# Reading the interface between a nanobody and a flavin reductase

The target was this sequence from a Micromonospora flavin reductase: MSVPHTPLRPLWLCRSCAAPWPCAPARLRLLQEYADDRVTLLVHLGGMLHDAAGELHRLHPDDGPTPTQLFTRFLGWAMRSTHPDRVPYPKI

The binder was a nanobody (VHH), starting from: QVQLQESGGGLVQAGGSLRLSCTTSGRTSSLAGMSWFRQAPGEEREFVGAIYLIDGSKDYADSVKGRFTISRDNAKNTFYLQMNSLKTEDTAVYYCAAFVLITGGSYEIRAYWGQGTQVTVSS

Computed backbone of the complex, before any changes:
Amino acid sequence: MSVPHTPLRPLWLCRSCAAPWPCAPARLRLLQEYADDRVTLLVHLGGMLHDAAGELHRLHPDDGPTPTQLFTRFLGWAMRSTHPDRVPYPKI
Amino acid sequence: QVQLQESGGGLVQAGGSLRLSCTTSGRTSSLAGMSWFRQAPGEEREFVGAIYLIDGSKDYADSVKGRFTISRDNAKNTFYLQMNSLKTEDTAVYYCAAFVLITGGSYEIRAYWGQGTQVTVSS
């Protein structure tokens, strides 16, 4: 029995919805699973970032993702301080 | 953009064979892979198999290994799923998906989906 919303390697798309992994459901599952251990989550995601960087660059050696794109995709959402009741205003 | 059209679905008896086709059109120069997924009633969509275009390697779900084969016809922009030794549990809507590299300002690999084709395996 497989856990839903896991990565399909080497393309790093979700095996359930084919969105770029980690997809929104995977992010929610990971935040819930590591609710009391943010450091372990970040170490886990950092390892996955490392694997994805290598695999995506092998697929496209001349035009792989930048370090900023990888950070945003794998780590940024897990490090972000959340203001759940804050109303977003337009960003210019 | 890439557009996808599946065909070849239908009714087949258990133990039989069926060949699905997925024809691509539009921008295919950034195609990183092609895949098949399926969804049975009341179940989540599941991966069936893929072919990765950079090296031609193939990957299959354990449930279909040895029975299903993905292939490509370069001359026709067409991908196939050959399904042999079909079982009633293979009954589902089958979707092809194209994995396309989106470059420029933001790197990502994106999936584009076909509309699906029904496969029904009777006992």

Residues are numbered sequentially along each chain, without an antibody numbering scheme. One side of the target site was a loop carrying the nonpolar L8, P10, L11, L13 and A18, along with R15. The other comprised helical L56 and L59 and the following loop, with H60, D63, G64 and P65.

The starting binder met the first side with framework residues F37, F47 and W113, CDR2 residue Y52, and CDR3 residues F99 and I109. Its I54, L101 and Y107 lay against the second. All structures and changes in binding described here were computed, not measured.

## 1. T103→K

With T103→K in CDR3, predicted binding was essentially unchanged. Threonine had only grazed target D63, whereas the longer, positively charged lysine packed against it and formed a salt bridge. The cost of taking both charges partly out of water may have offset their attraction. The starting design was retained.

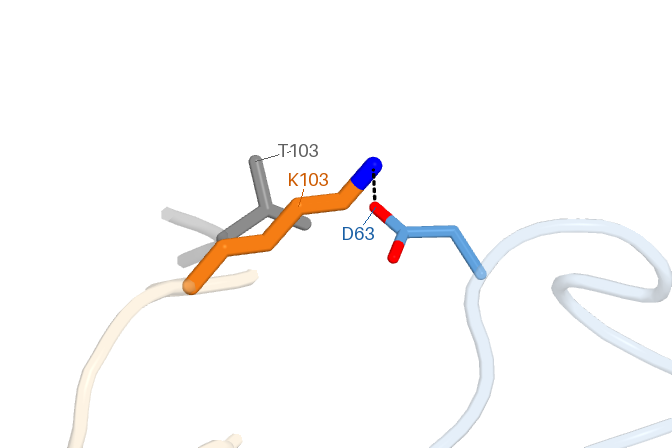
T103→K beside target D63, with the old side chain in gray, the new one in orange and target residues in blue. Here and below, any dashes link polar atoms that lie close in one sampled model; some don't hold up in repeat predictions, and the text doesn't count them.

## 2. S30→R

The CDR1 change S30→R ranked far better than the start and gave the best design so far. Serine had made no lasting target contact, but arginine had the length and charge to form a salt bridge with target D63. Binder Y52 also gained a hydrogen bond to the backbone of target R9. The benefit plausibly came from giving CDR1 a new anchor.

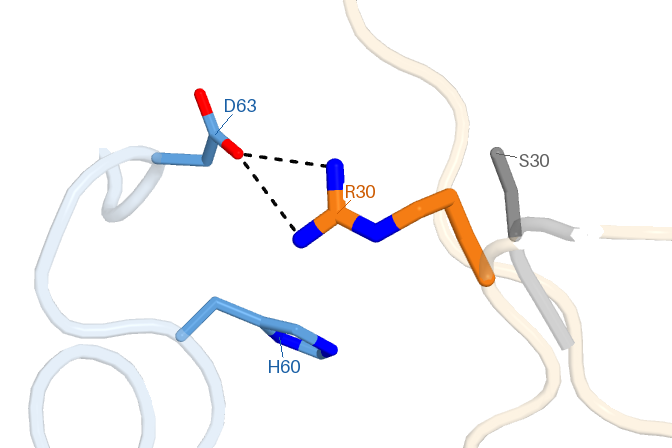
S30→R with target H60 and D63.

## 3. Y52→V

Y52→V in CDR2 reduced predicted binding and was dropped. Valine still touched target P10 and L11 but could not supply tyrosine's hydrogen bond to the R9 backbone. Binder A50 and D59 picked up contact with target L8 as binder F99 lost it, and framework hydrogen bonds to target H5 and R15 disappeared. The smaller side chain seemed to unsettle the fit along this loop.

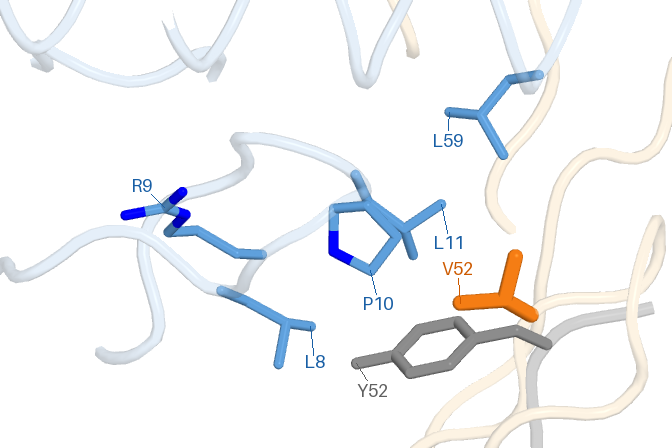
Y52→V among target L8, R9, P10, L11 and L59.

## 4. F99→I

The design with F99→I in CDR3 ranked far worse and was discarded. Phenylalanine had rested against target L8, L11 and L13; with isoleucine, the binder could not be placed reliably on the target. Both side chains are hydrophobic, so shape probably mattered: a branched chain may not cover this leucine cluster as a flat ring does.

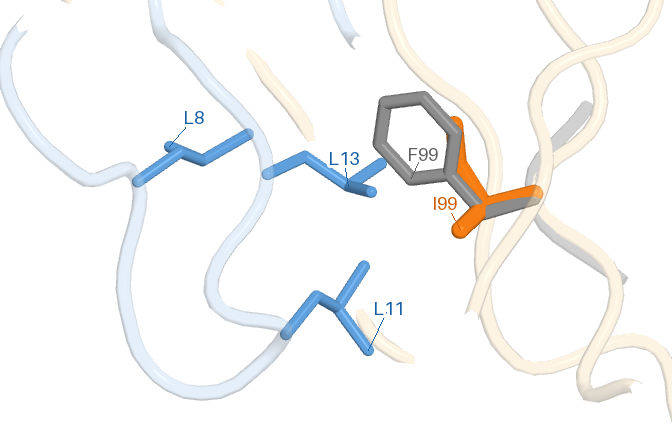
F99→I with target L8, L11 and L13.

## 5. R30→Q/F99→Y

R30→Q/F99→Y greatly underperformed the best design so far in silico, and neither change was kept. No dependable model of the complex emerged. Glutamine removed the charge that had paired with target D63, while tyrosine added a polar hydroxyl to a ring that had faced target leucines. Either could have been costly, and their effects could not be separated.

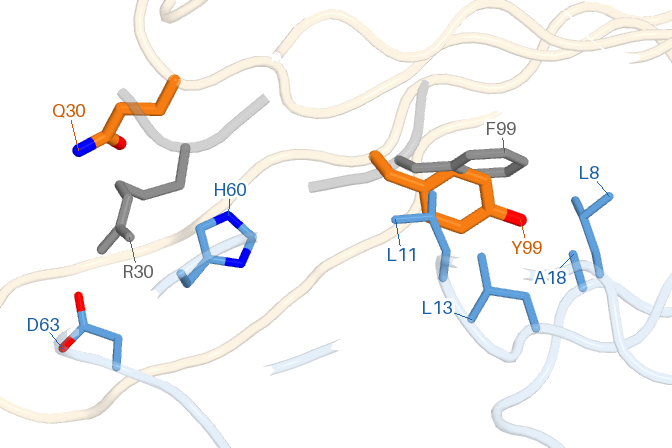
R30→Q/F99→Y laid onto the earlier design's pose, with target L8, L11, L13, A18, H60 and D63.

## 6. I54→R/F99→D

Predicted binding was sharply reduced by I54→R/F99→D, so the pair was set aside. Binder I54 had contacted target L59, and binder F99 the leucine cluster. Both changes put a charge where a nonpolar side chain had met a nonpolar surface. That is generally unfavorable, although the new binding geometry was too uncertain to confirm it as the cause.

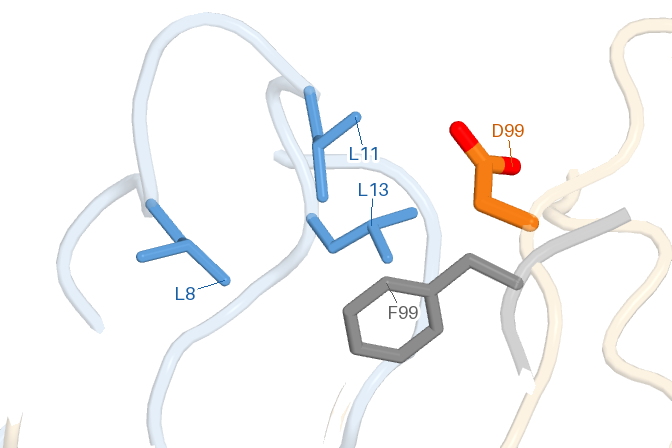
F99→D with target L8, L11 and L13.

## 7. A32→V/A111→F

The A32→V/A111→F design was expected to be a much weaker binder and went no further. Binder A32 had sat against target L11, while binder A111 had just brushed target A18. Enlarging either alanine might have crowded the interface, but no trustworthy arrangement of the complex was found to show this.

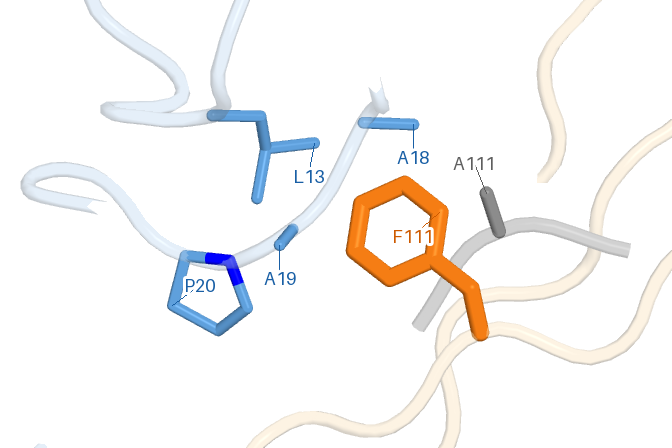
A111→F near target L13, A18, A19 and P20.

## 8. E108→G

E108→G in CDR3 ranked worse, and glutamate stayed. It had made only marginal contact with target P20, whereas glycine formed a backbone hydrogen bond to target H60. However, neighboring binder Y107 left target L56, G64 and P65 for P20 and R73, and binder S106 met target Q69. Glycine's flexibility may have let CDR3 settle into a less favorable shape.

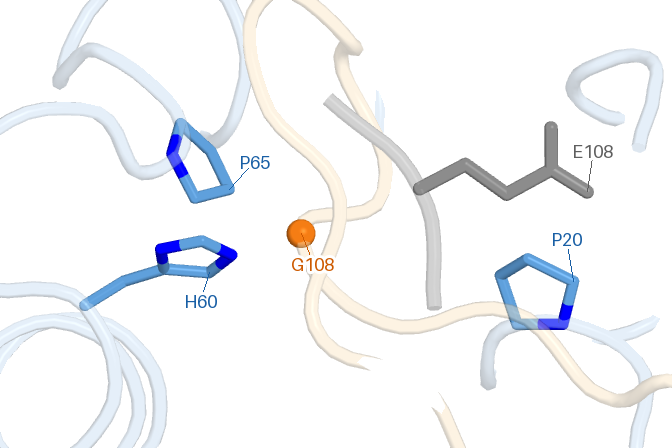
E108→G with target P20, H60 and P65.

## 9. F99→V/Y107→W

F99→V/Y107→W underperformed by a wide margin in silico and was rejected. The prediction did not settle on a reliable binding mode. Valine removed the ring facing the target leucines, as isoleucine had in design 4. Tryptophan added bulk where tyrosine had fitted against target L56, D63, G64 and P65, but its share of the loss remained unknown.

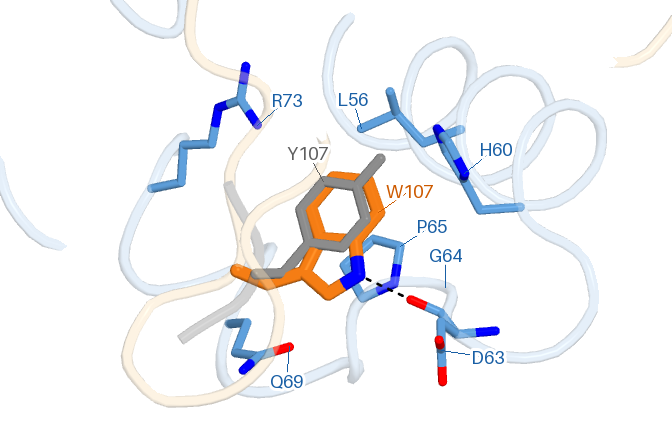
Y107→W among target L56, H60, D63, G64, P65, Q69 and R73.

## 10. S57→R/L101→T

Predicted binding improved with S57→R/L101→T, and both changes joined R30 in the best design so far. In CDR2, S57 had lacked a stable partner, whereas arginine reached the backbone of target R9 with a hydrogen bond. In CDR3, threonine preserved leucine's packing on target H60 and added a hydrogen bond to that polar residue.

These gains apparently outweighed the loss of binder F47's backbone hydrogen bond with target R15 and of binder Y107's contact with target L56. Neither change could be credited alone.

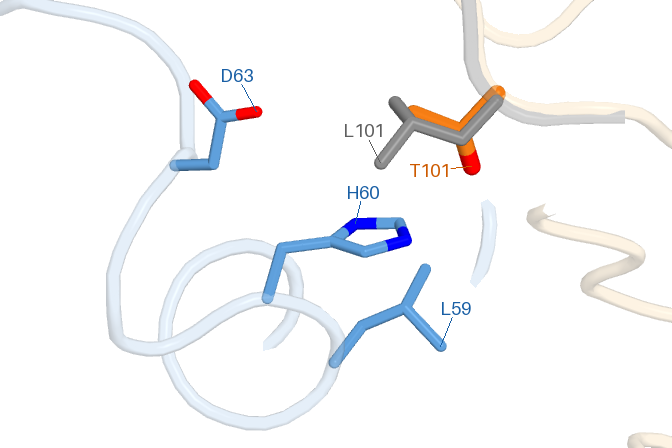
L101→T with target L59, H60 and D63.

## 11. Y52→F

Y52→F outperformed design 10 in silico and was carried forward. Removing the hydroxyl cost this position its hydrogen bond to the target R9 backbone, but the ring kept target P10 and L11 and now also contacted L8. With binder R57 already bonding to R9, a wholly nonpolar ring may have been the better match for this patch.

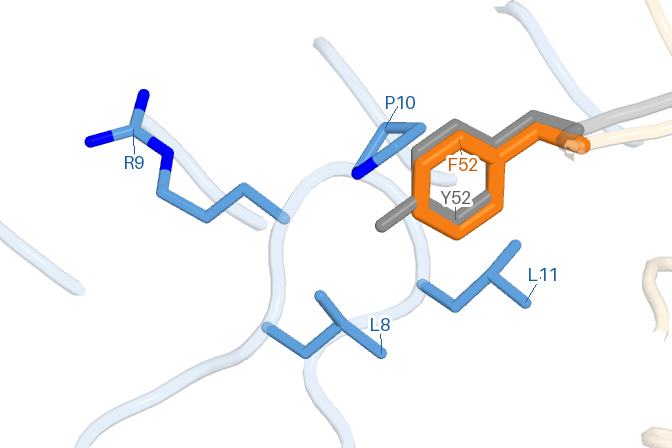
Y52→F beside target L8, R9, P10 and L11.

## 12. T103→Y

T103→Y ranked worse than the best design so far and was not adopted. Tyrosine turned a glancing contact with target D63 into packing and a hydrogen bond. Elsewhere, binder I54 lost contact with target R58, and the backbone of binder G105 lost its hydrogen bond to target Q69. Accommodating the large ring probably cost more than its local contacts returned.

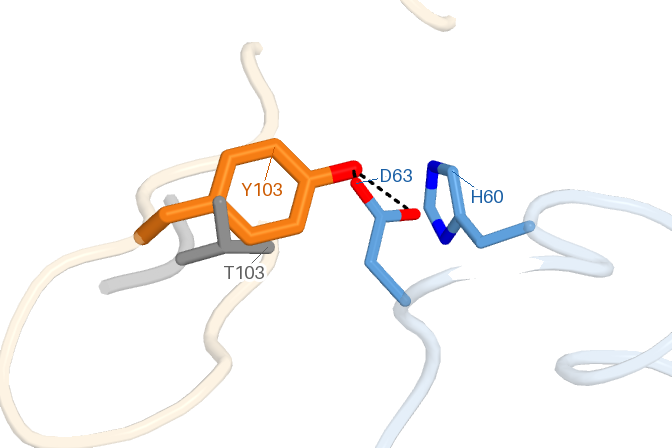
T103→Y with target H60 and D63.

## 13. R30→K/E108→I

R30→K/E108→I greatly reduced predicted binding, leaving design 11 in place. Lysine retained the salt bridge with target D63, and isoleucine kept contact with target P20 while adding I92. Binder Y107 regained target L56 but lost a hydrogen bond to target H60. These modest differences did not explain so large a drop or identify which change caused it.

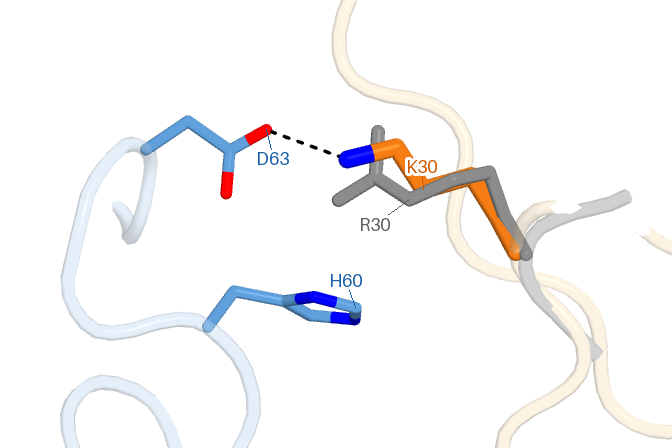
R30→K with target H60 and D63.

## 14. F52→V

With F52→V, the design was expected to be a weaker binder, so phenylalanine remained. Valine held on to target P10 and L11 but no longer reached L8, which binder A50 and D59 contacted instead. Binder A32 also lost target L11, and binder R57 lost its hydrogen bond to target R9. Together with design 3, this suggested that an aromatic ring here supported the surrounding contacts.

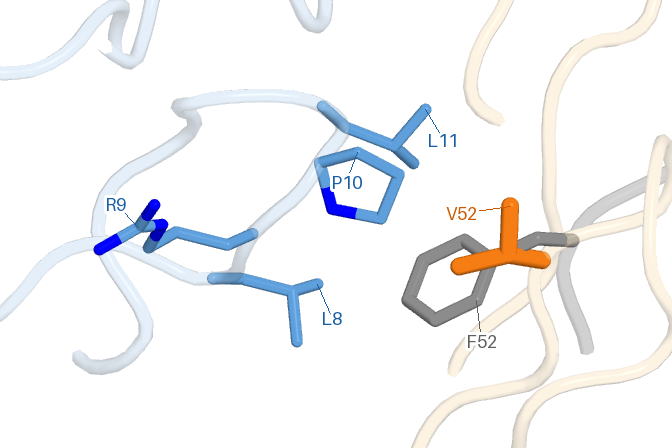
F52→V beside target L8, R9, P10 and L11.

## 15. T103→Q/R110→G

The CDR3 pair T103→Q/R110→G ranked far worse and was dropped. Binder T103 and R110 had only skimmed target D63 and I92, respectively, yet the new design could not be positioned with confidence. Such light contacts offered little explanation. Glycine may have loosened the loop, though its effect was not isolated.

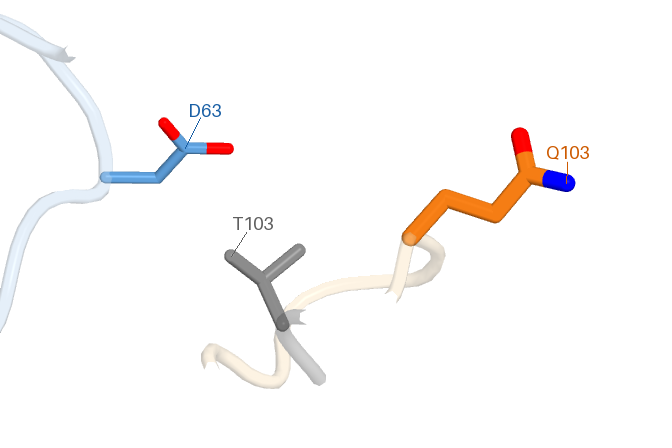
T103→Q laid onto the earlier design's pose, with target D63.

## 16. F99→H/T101→A

F99→H/T101→A left predicted binding about unchanged, and design 11 remained the best design so far. Histidine kept contact with target L11 and L13 but not L8. Alanine still touched target H60, without threonine's hydrogen bond, and binder T103 now packed against target D63. Histidine's flat ring may have stood in for phenylalanine, and the bond from position 101 appeared dispensable in this combination.

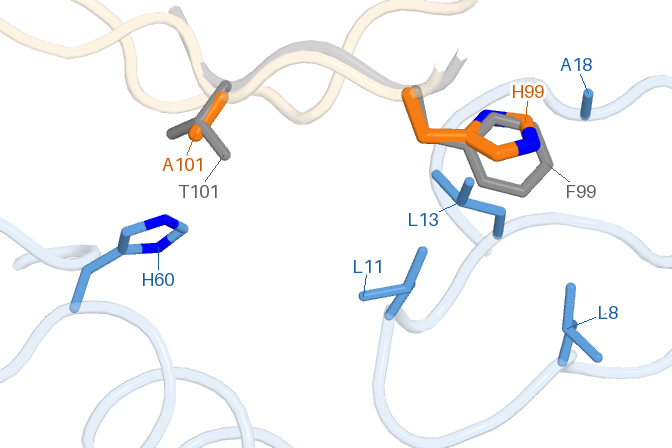
F99→H/T101→A with target L8, L11, L13, A18 and H60.

## 17. Y107→V/E108→Y

In silico, Y107→V/E108→Y underperformed heavily and was not kept. Valine contacted target D63, G64 and P65 but lacked tyrosine's hydrogen bond to target H60, which binder R30 now engaged. The new tyrosine at 108 found no consistent partner, giving up glutamate's contact with target P20. Either loss, or a change in loop shape, could have contributed.

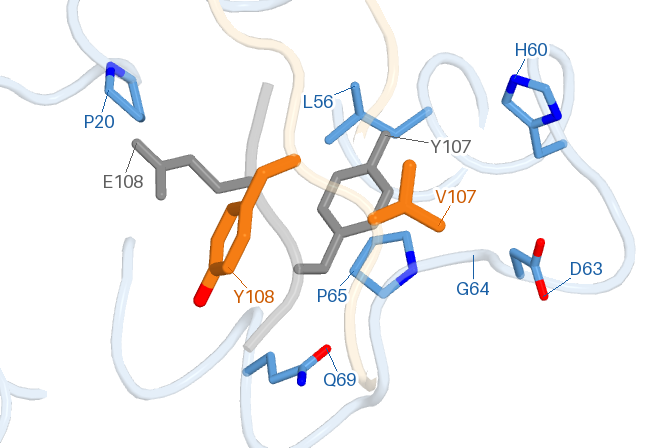
Y107→V/E108→Y among target P20, L56, H60, D63, G64, P65 and Q69.

## 18. R110→N

R110→N strongly reduced predicted binding, and arginine was retained. It had made only faint contact with target I92, and asparagine made similarly faint contact with target P20. The contacts did not account for the result. Arginine's charge or length may have mattered indirectly, perhaps by supporting CDR3, which would also fit design 15.

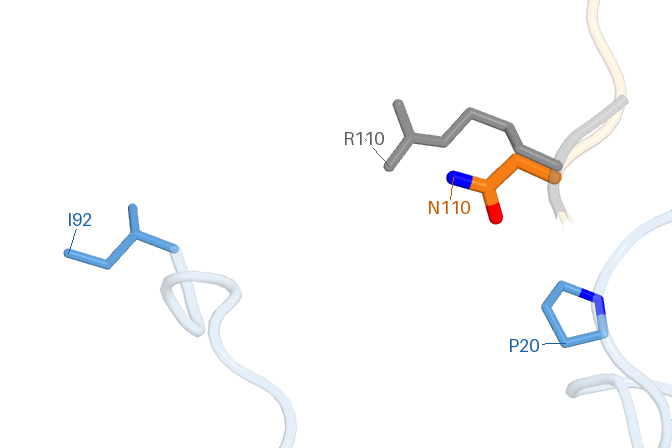
R110→N with target P20 and I92.

## The best design and what this target wants

Design 11 was the best overall. It carried S30→R/Y52→F/S57→R/L101→T, ranked far better than the start and had a confidently predicted interface.

Its sequence was: QVQLQESGGGLVQAGGSLRLSCTTSGRTSRLAGMSWFRQAPGEEREFVGAIFLIDGRKDYADSVKGRFTISRDNAKNTFYLQMNSLKTEDTAVYYCAAFVTITGGSYEIRAYWGQGTQVTVSS

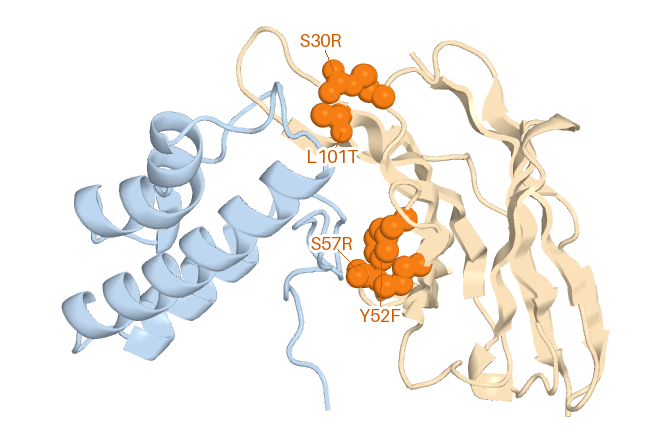
The whole final complex, with the target in pale blue, the binder in pale orange and the side chains that differ from the start as orange spheres.

Along the target's L8 to L13 loop, the predictions favored flat rings on the binder. Phenylalanine ranked best at 52 and also suited 99, where histidine was tolerated alongside T101→A. Binder A32 and I109 completed this nonpolar cover, and I54 met target R58 and L59. The framework contributed too: binder F37 and W113 lay on target A18, binder F47 and D59 engaged target R15, and binder E44 bonded to target H5.

Around that core, the predictions favored polar partners with the right reach. The clearest was arginine at binder 30, paired with target D63. Binder R57 and T101 were favored as a pair, bonding to the target's R9 backbone and H60, while binder Y107 bonded to H60 and covered target G64 and P65.

The predictions argued against branched aliphatic side chains at binder 52 and 99, tyrosine at 103, glycine at 108 and asparagine at 110. Charges at 54 and 99, and added bulk at 32 and 111, were disfavored as pairs. A new contact did not by itself improve predicted binding, particularly when it displaced existing ones.